# Sequential Redesign of a Minibinder Against a DUF4304 Domain-Containing Protein

The target was a DUF4304 domain-containing protein from the Terrabacteria group, a family named for a domain of unknown function. Structures and shifts in binding alike were computed here, not observed in an experiment.

Target sequence: MIGSPEVNKIIRKILSPVLRGNGFDKVKTRNNWADRDPCIWVLNIRAVKPHSFPSVSVSVWLGIYYKFISPDIPGRLLVDTDKDGKLIPKEWMCHIRNHLVLAELDQSKYTKSLRSSAEANRNDIWWIEPDGSNLEDVIHDIKIAFFNSRNSVV

The site was strongly basic. An exposed strand, R46 to P50, formed its middle, with H51 just beyond. Around it lay the loop residues K28, T29 and R30, the helix residues S4, P5, N8 and R12, and a patch comprising K90, W92 and R97.

The binder was a 65-residue minibinder, rich in acidic side chains.

Starting design: KMKIPFNLDGKEYEVTEDAIRAFLVDQAGKENPTIEARLVTGSDDEDDEDAEEIEIPLDEVLELI

This is the structural model for those sequences.
Amino acid sequence: MIGSPEVNKIIRKILSPVLRGNGFDKVKTRNNWADRDPCIWVLNIRAVKPHSFPSVSVSVWLGIYYKFISPDIPGRLLVDTDKDGKLIPKEWMCHIRNHLVLAELDQSKYTKSLRSSAEANRNDIWWIEPDGSNLEDVIHDIKIAFFNSRNSVV
Amino acid sequence: KMKIPFNLDGKEYEVTEDAIRAFLVDQAGKENPTIEARLVTGSDDEDDEDAEEIEIPLDEVLELI
């Protein structure tokens, strides 16, 4: 069965170089930061296994953290810093938070194991097969979704 | 550094401090909240991005702790 090391290897192969080429100055596989003073842009890849379903659920979050706004809820207390003193907020700490949207809306073109028709019609979650057979296809679609989000800048 | 261990299906998992904080932001107040837990492997490397993670209903975690 596919595990986090295999997923992370393909993220590092396909997506991480794209992020480095597009202004992300700190790239750590699942969490990625672009320091755009007075803001930090955060790209988070969330890959987890639902307890009762064998596929890997993947969502990708884009966040903007404003350095001048104090944490205002309990979950936002104590943003981490790296060794150089730069802030490295988690995506869920960001003031603006959005999902990436699937580039190919018909996920059945590369995913065979979908939990339900309602899940198949979601545009904000990718599903990786338990055997990892569609792993590269999923990560490539995430790459395209990233470019689509960048071109739709608000 | 807070963590909540539990056993499920013969495996030990832990809810990390970051998972608790993310839960407070995203899941608290929802009808059927879920939380993330990571598989305990004997390593204490919290930055291990290769750690296996599951998403599980909060009620199920509460029954196991």

In its modelled complex, helix 1 of the binder faced the W92 patch: R21, A22 and V25 packed on W92, while D18 and D26 formed salt bridges with K90 and R97. Strand 4 ran along the target strand, with E53 and E55 making backbone hydrogen bonds to K49 and H51. The acidic loop before strand 4 reached N8, T29 and R30, and L8 and I56 packed on H51. This design was the first baseline.

## Trial 1: R21M and D50L

Two edits were made together. On helix 1, R21 packed on target W92; in the loop, D50 packed on P5 and hydrogen-bonded to N8. The pair was expected to reduce affinity greatly, and the baseline stayed. The variant could not be placed reliably on the target, so its contacts cannot be read. Leucine cannot replace the hydrogen bond to N8, which may have contributed, but the two edits were not separated.

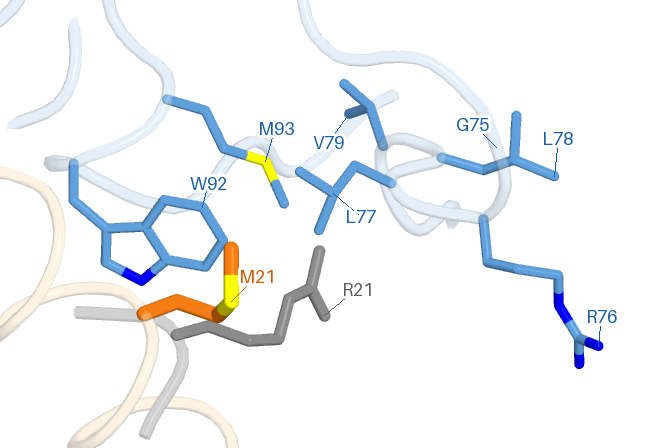
Close-up of R21M, with the old side chain in gray, the new one in orange and target residues, including W92, G75 and L78, in blue. Each close-up shows one of several predicted models, with close polar atoms joined by dashes; the discussion ignores those that don't recur across predictions.

## Trial 2: E49A

Loop residue E49 made a backbone hydrogen bond to target N8, while its side chain hydrogen-bonded to T29 and to the backbone of R30 and packed on R30. Removing that side chain was expected to reduce affinity, and the edit was not kept. A49 retained only the backbone bond to N8. The likely reason is that alanine has no polar group with which to hold the T29–R30 loop.

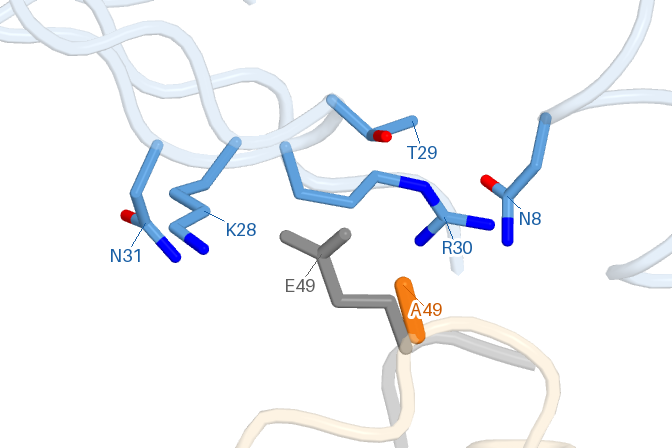
Close-up of E49A, with target residues N8, T29 and R30 among those drawn.

## Trial 3: D18R and E49V

This trial altered D18, which formed a salt bridge with target K90, and again E49, with its contacts to N8, T29 and R30. A large reduction in affinity was expected, so the baseline was unchanged. No trustworthy placement emerged from which to read new contacts. Arginine at 18 would put a positive charge where an acid had faced K90, and repulsion is a plausible cause, though E49V may have shared in the loss.

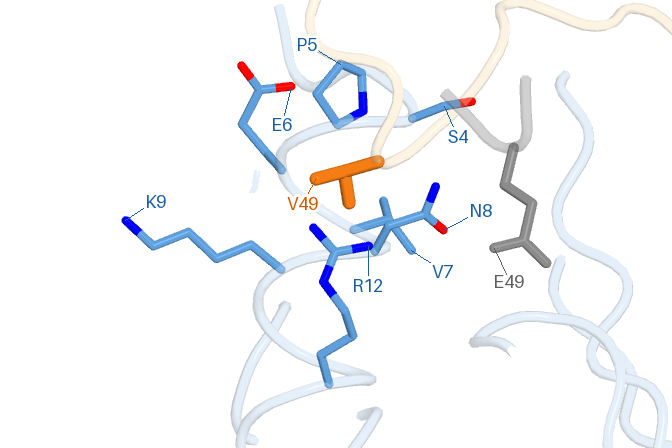
Close-up of E49V, the variant laid onto the earlier design's pose, with target residues P5, N8 and R12 among those drawn.

## Trial 4: A22M

A22, on helix 1, packed its small side chain on target W92. The edit to methionine was expected to enhance affinity, and A22M was carried into the new baseline. M22 packed on both W92 and R46. Nearby, D26 gained a salt bridge with R46, E36 exchanged its salt bridge with R46 for one with R30, and E53 gained a backbone hydrogen bond to S4, while E49 and D50 lost packing on R30 and P5. The longer nonpolar side chain probably covered more of the surface around W92.

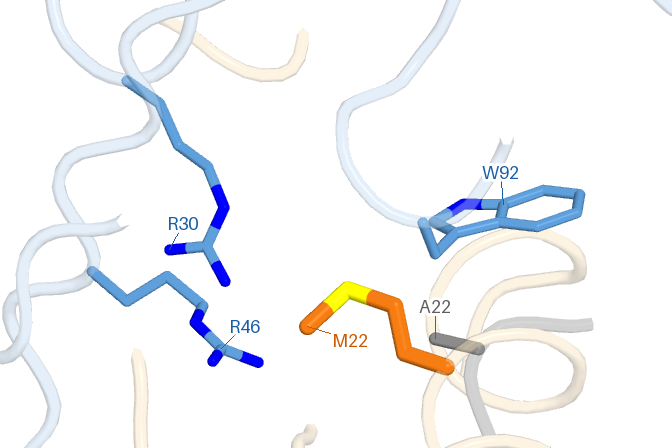
Close-up of A22M, with target residues R30, R46 and W92 drawn.

## Trial 5: M22A and E53L

Here M22, packing on target R46 and W92, was returned to alanine, while E53 on strand 4 became leucine. E53 packed on V48, paired with K49 through its backbone and made a backbone hydrogen bond to S4. Affinity was expected to stay about the same, and the baseline was retained. A22 kept W92 but lost R46; L53 kept all the contacts of E53. One edit may have offset the other, but the pair cannot show this.

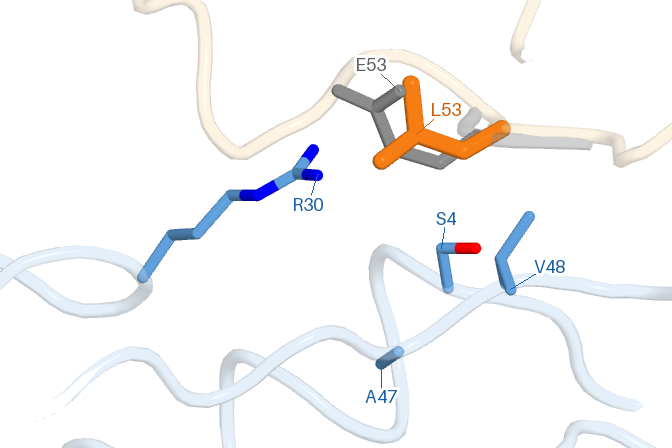
Close-up of E53L, with target residues S4, R30, A47 and V48 drawn.

## Trial 6: R21V

R21 was edited alone, again from a position packed on target W92. Valine there was expected to reduce affinity, and R21 remained in the baseline. V21 still packed on W92; E36 gained a salt bridge with R46, and E55 lost its packing on V48. Since the main contact survived, the loss may lie in valine's lack of any polar group at this position.

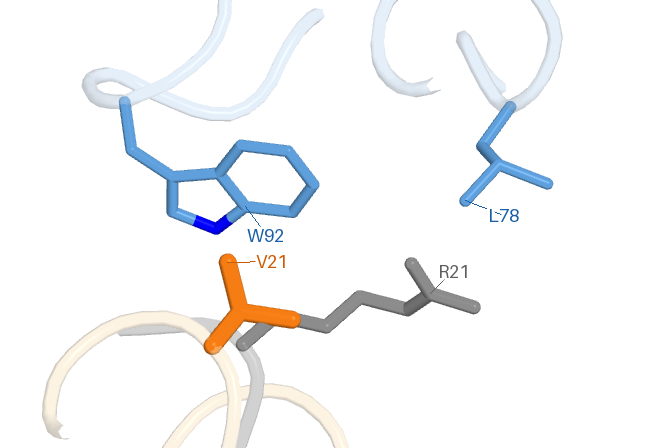
Close-up of R21V, with target residues L78 and W92 drawn.

## Trial 7: R21N and E49A

R21 still packed on target W92, but in this baseline E49 packed on R12 and formed a salt bridge with it. Together, the edits to asparagine and alanine were expected to enhance affinity, and both entered the baseline. N21 kept its packing on W92. A49 gave up the salt bridge, made a backbone hydrogen bond to N8 and packed on N8 and T29. Asparagine is polar but uncharged, which may suit a site crowded with basic residues. How much each edit contributed is unknown, particularly as E49A alone had fared poorly in the starting design.

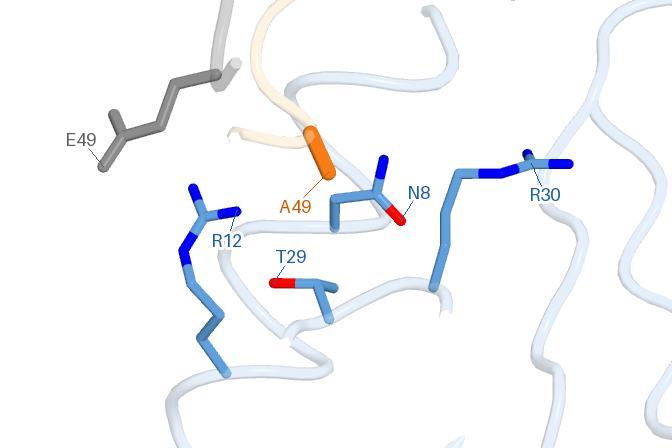
Close-up of E49A, the old binder laid onto the new pose, with target residues N8, R12, T29 and R30 drawn.

## Trial 8: I54A

I54, on strand 4, made only marginal contact with target V48 and K49. Even so, trimming it to alanine was expected to reduce affinity severely, and the edit was dropped. A54 touched the same two residues just as lightly. Elsewhere, D18 exchanged its hydrogen bond to W92 for a salt bridge with K90, and E36 moved its salt bridge from R30 to R46. These contacts do not explain so large a loss; weaker nonpolar packing within the binder itself is one possibility.

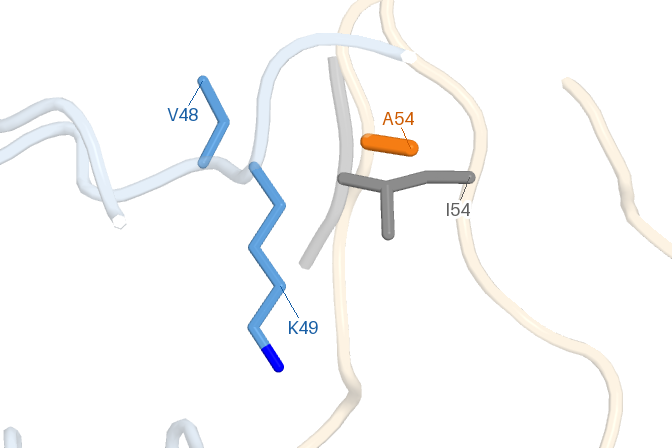
Close-up of I54A, with target residues V48 and K49 drawn.

## Trial 9: V25L

V25, on helix 1, packed on target W92. Its replacement by leucine was expected to leave affinity essentially unchanged, so the baseline stood. L25 packed on W92 as before, while E46 gained a salt bridge with K90 and D47 a hydrogen bond to N31. Valine and leucine are both nonpolar and close in size, which probably explains the small effect.

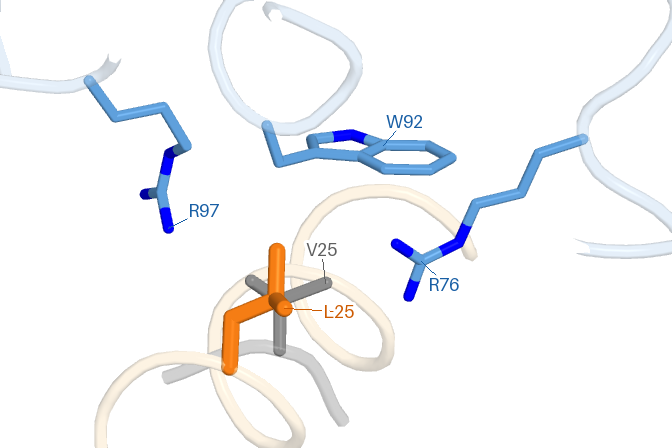
Close-up of V25L, with target residues R76, W92 and R97 drawn.

## Trial 10: L8A and E53V

L8, on strand 1, packed on target H51, and E53 held S4, V48 and K49 as before. The double edit was expected to reduce affinity, and neither change was kept. V53 preserved the contacts of E53, whereas A8 scarcely reached H51. The loss of nonpolar bulk at position 8 is the likelier cause, although the trial did not isolate it.

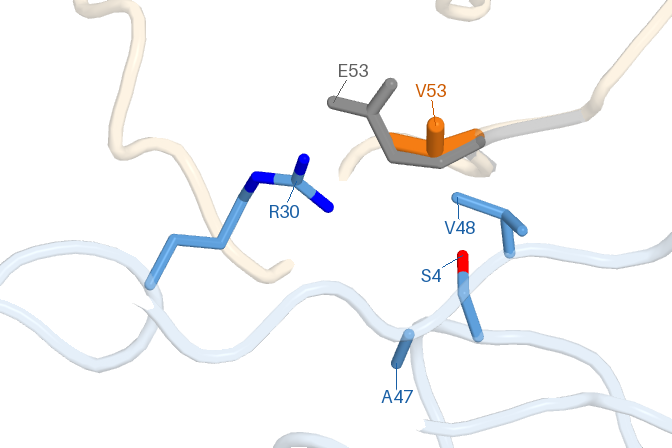
Close-up of E53V, with target residues S4, R30, A47 and V48 drawn.

## Trial 11: N21F and V25I

Both residues packed on target W92 from helix 1. Making them phenylalanine and isoleucine was expected to reduce affinity, so N21 and V25 were retained. F21 reached further, packing on G75, L78 and W92, and I25 stayed on W92. However, E36 lost its salt bridge with R30, and the backbone bond to S4 passed from E53 to A51. The lost charge pairing may have outweighed the added nonpolar contact.

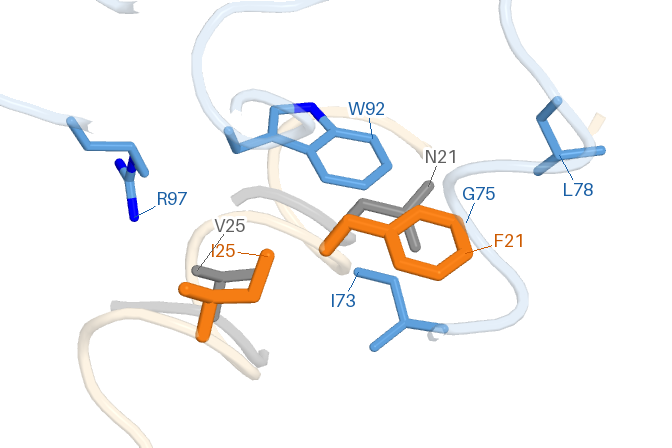
Close-up of N21F and V25I, with target residues G75, L78, W92 and R97 among those drawn.

## Trial 12: D9E and A51V

Both edits fell in loops at the margin of the interface: D9 grazed target H51, and A51 grazed S4 and P5. No real change in affinity was expected, and the baseline was kept. E9 and V51 touched the same residues equally lightly. Small, conservative changes at such peripheral positions probably had little to disturb.

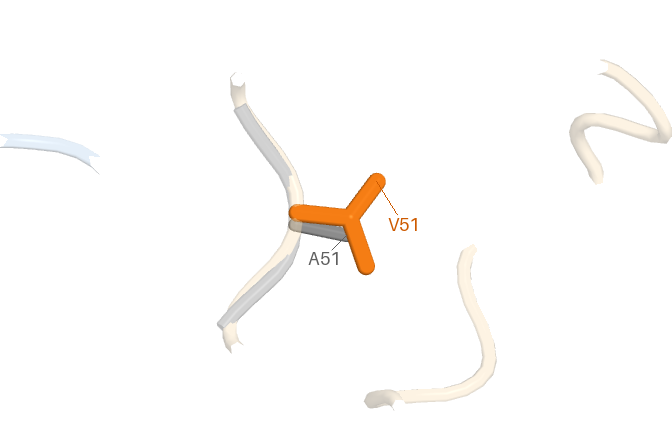
Close-up of A51V, with no target residue close enough to be drawn.

## Trial 13: D26Q and I56Y

D26 formed salt bridges with target R46 and R97 from helix 1, while I56 packed on H51 from strand 4. The two edits were together expected to reduce affinity, leaving the baseline as it was. Q26 kept only a hydrogen bond to R46. Y56 still packed on H51, as P57 now did, but L8 no longer did. Neutral glutamine cannot form a salt bridge with arginine, a probable cause, though I56Y cannot be excluded.

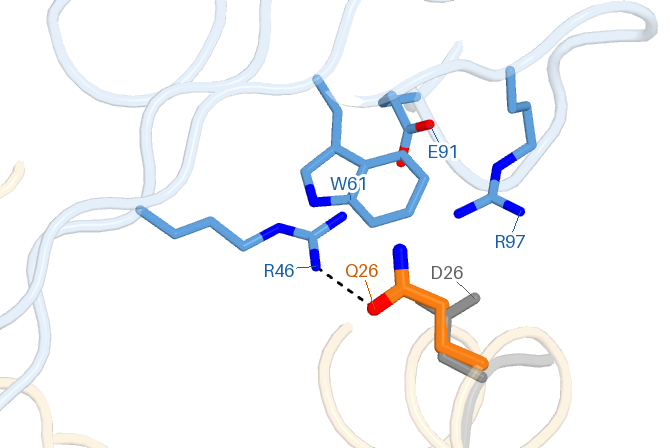
Close-up of D26Q, with target residues R46 and R97 among those drawn.

## Trial 14: E53Y

E53 packed on target V48, paired with K49 through its backbone and made a backbone hydrogen bond to S4. Tyrosine in its place was expected to enhance affinity, and E53Y joined the baseline. Y53 kept all of these contacts and also packed on R30. M22 regained R46, and E46 reached R30 and N31, while V25 lost its packing on W92 and D50 a salt bridge with R12. A broad aromatic side chain can pack well against arginine, which may account for the gain.

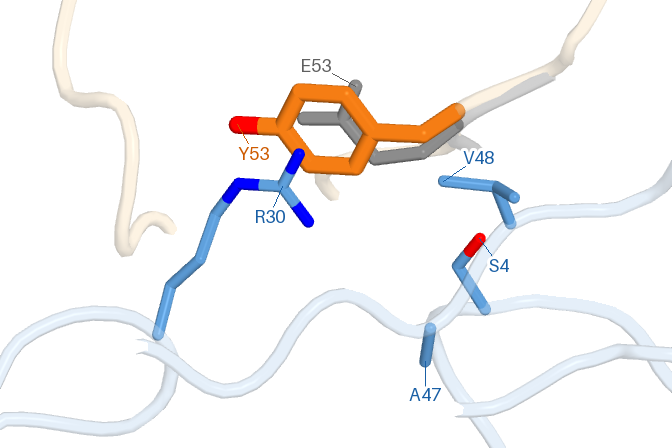
Close-up of E53Y, with target residues S4, R30, A47 and V48 drawn.

## Trial 15: D18L and A49Y

D18 packed on target K90 and hydrogen-bonded to W92; A49 lay loosely near P5 and R12. Changing both was expected to reduce affinity sharply, and the baseline was not altered. The binder shifted on the target. Y49 packed on R12, but L18 had no lasting contact, N21 and M22 came away from W92, and D26 lost its salt bridge with R46. Leucine cannot replace the polar contacts of an acid, a likely part of the loss.

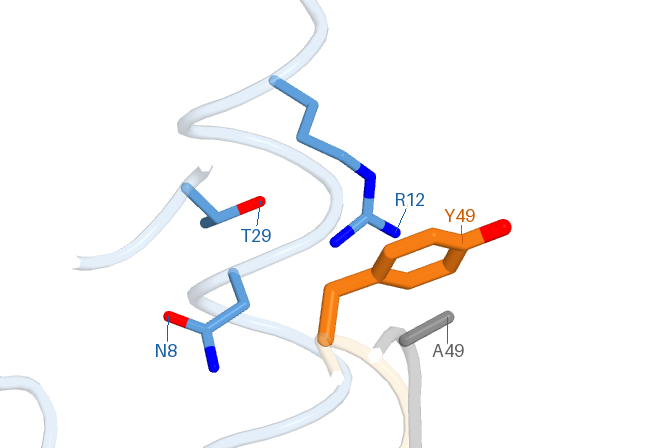
Close-up of A49Y, with target residues N8, R12 and T29 drawn.

## Trial 16: S43D

S43 sat in a loop without lasting contact with the target. Its edit to aspartate was expected to make no appreciable difference to affinity, and S43 stayed. D43 made no lasting contact either. Elsewhere, E46 lost its contacts with R30, N31 and K90, while A49 gained packing and a backbone hydrogen bond at N8, and D47 packed on N31. These gains and losses may have balanced.

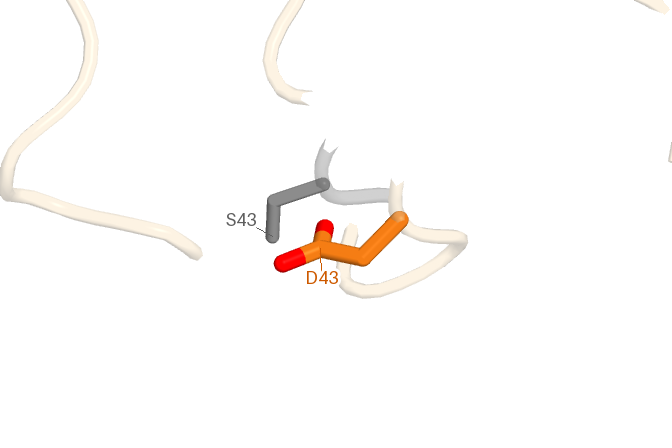
Close-up of S43D, with no target residue close enough to be drawn.

## Trial 17: D9H and Y53K

D9 grazed target H51, while Y53 packed on R30 and V48 and bonded through its backbone to S4 and K49. The pair was expected to reduce affinity heavily, so Y53 and D9 stayed. The pose moved: H9 lost touch with the target, and K53 kept only its backbone pairing with K49. Lysine's positive charge was probably unwelcome near R30 and K49, though D9H was changed at the same time.

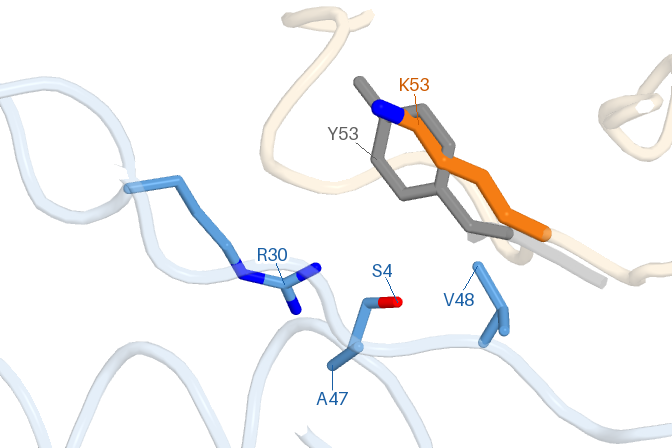
Close-up of Y53K, with target residues S4, R30, A47 and V48 drawn.

## Trial 18: L8H and D47Q

L8 packed on target H51. Loop residue D47 packed on K28, and its side chain hydrogen-bonded to the backbone of T29 and R30. A steep reduction in affinity was expected from the double edit, and the baseline persisted. The pose shifted; H8 hardly met H51, and Q47 found no stable partner. Losing nonpolar bulk at 8 and an acid at 47 may both have mattered, and the trial cannot apportion the effect.

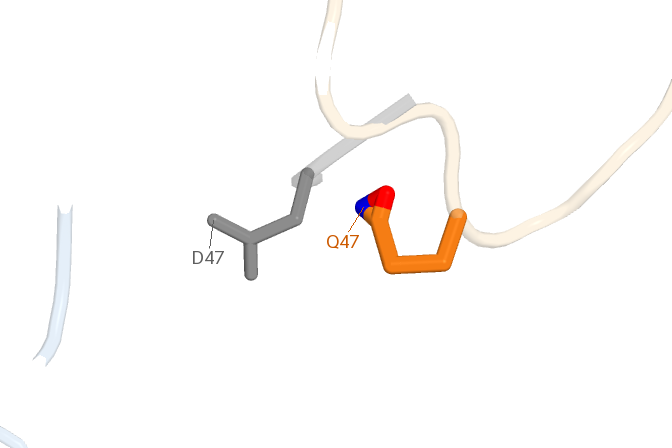
Close-up of D47Q, the old binder laid onto the new pose, with no target residue close enough to be drawn.

## Trial 19: D26A

D26 was edited alone, starting from its salt bridges with target R46 and R97. Alanine was expected to reduce affinity, and D26 was retained. A26 made no lasting contact with the target. The simplest explanation is the loss of a negative charge between two arginines.

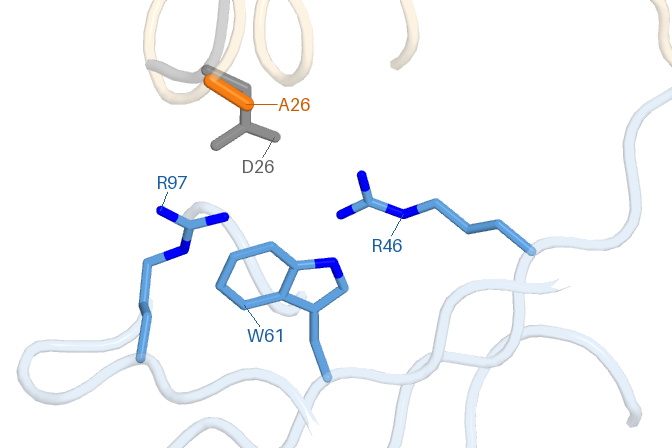
Close-up of D26A, with target residues R46, W61 and R97 drawn.

## The final design and what the target favors

The best design was the baseline set in trial 14, carrying R21N, A22M, E49A and E53Y. It was expected to have far higher affinity than the starting design.

Final design: KMKIPFNLDGKEYEVTEDAINMFLVDQAGKENPTIEARLVTGSDDEDDADAEYIEIPLDEVLELI

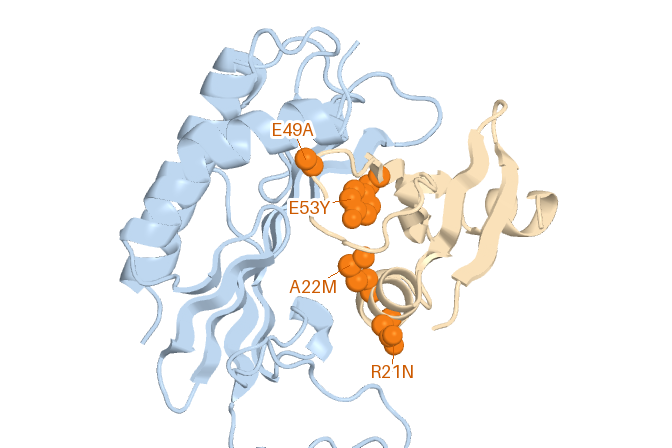
The whole final complex, with the target in pale blue, the binder in pale orange and the side chains that differ from the start as orange spheres.

The predictions favor a binder that answers this basic surface with well-placed acids and covers its few nonpolar and aromatic patches. The clearest acidic position is 26, where D26 faces target R46 and R97: alanine alone was predicted to cost affinity, as was glutamine in a pair. Acids also look preferable at 18, near K90 and W92, and at 47, by the K28–R30 loop, but those positions were tested only alongside other edits.

Against W92 and R46, the predictions favor a long nonpolar side chain at 22, although returning it to alanine together with E53L made little difference. Position 21, also on W92, seems to prefer a polar residue. Valine alone was unfavorable, and methionine and phenylalanine did poorly in pairs; asparagine succeeded, but only together with E49A. Position 25 accepts valine or leucine.

Along the target strand, tyrosine at 53 is favored for packing on R30 and V48 while the backbone pairs with K49. Lysine there is best avoided, with the caution that it was tried only with D9H. Leucine at 8 appears to suit H51, and I54 should be kept despite its slight contact with the target. Position 49 depends on context: alanine was unfavorable in the starting design, yet was part of a favorable pair later. Positions 9, 43 and 51 tolerated conservative or remote changes and offer little to gain.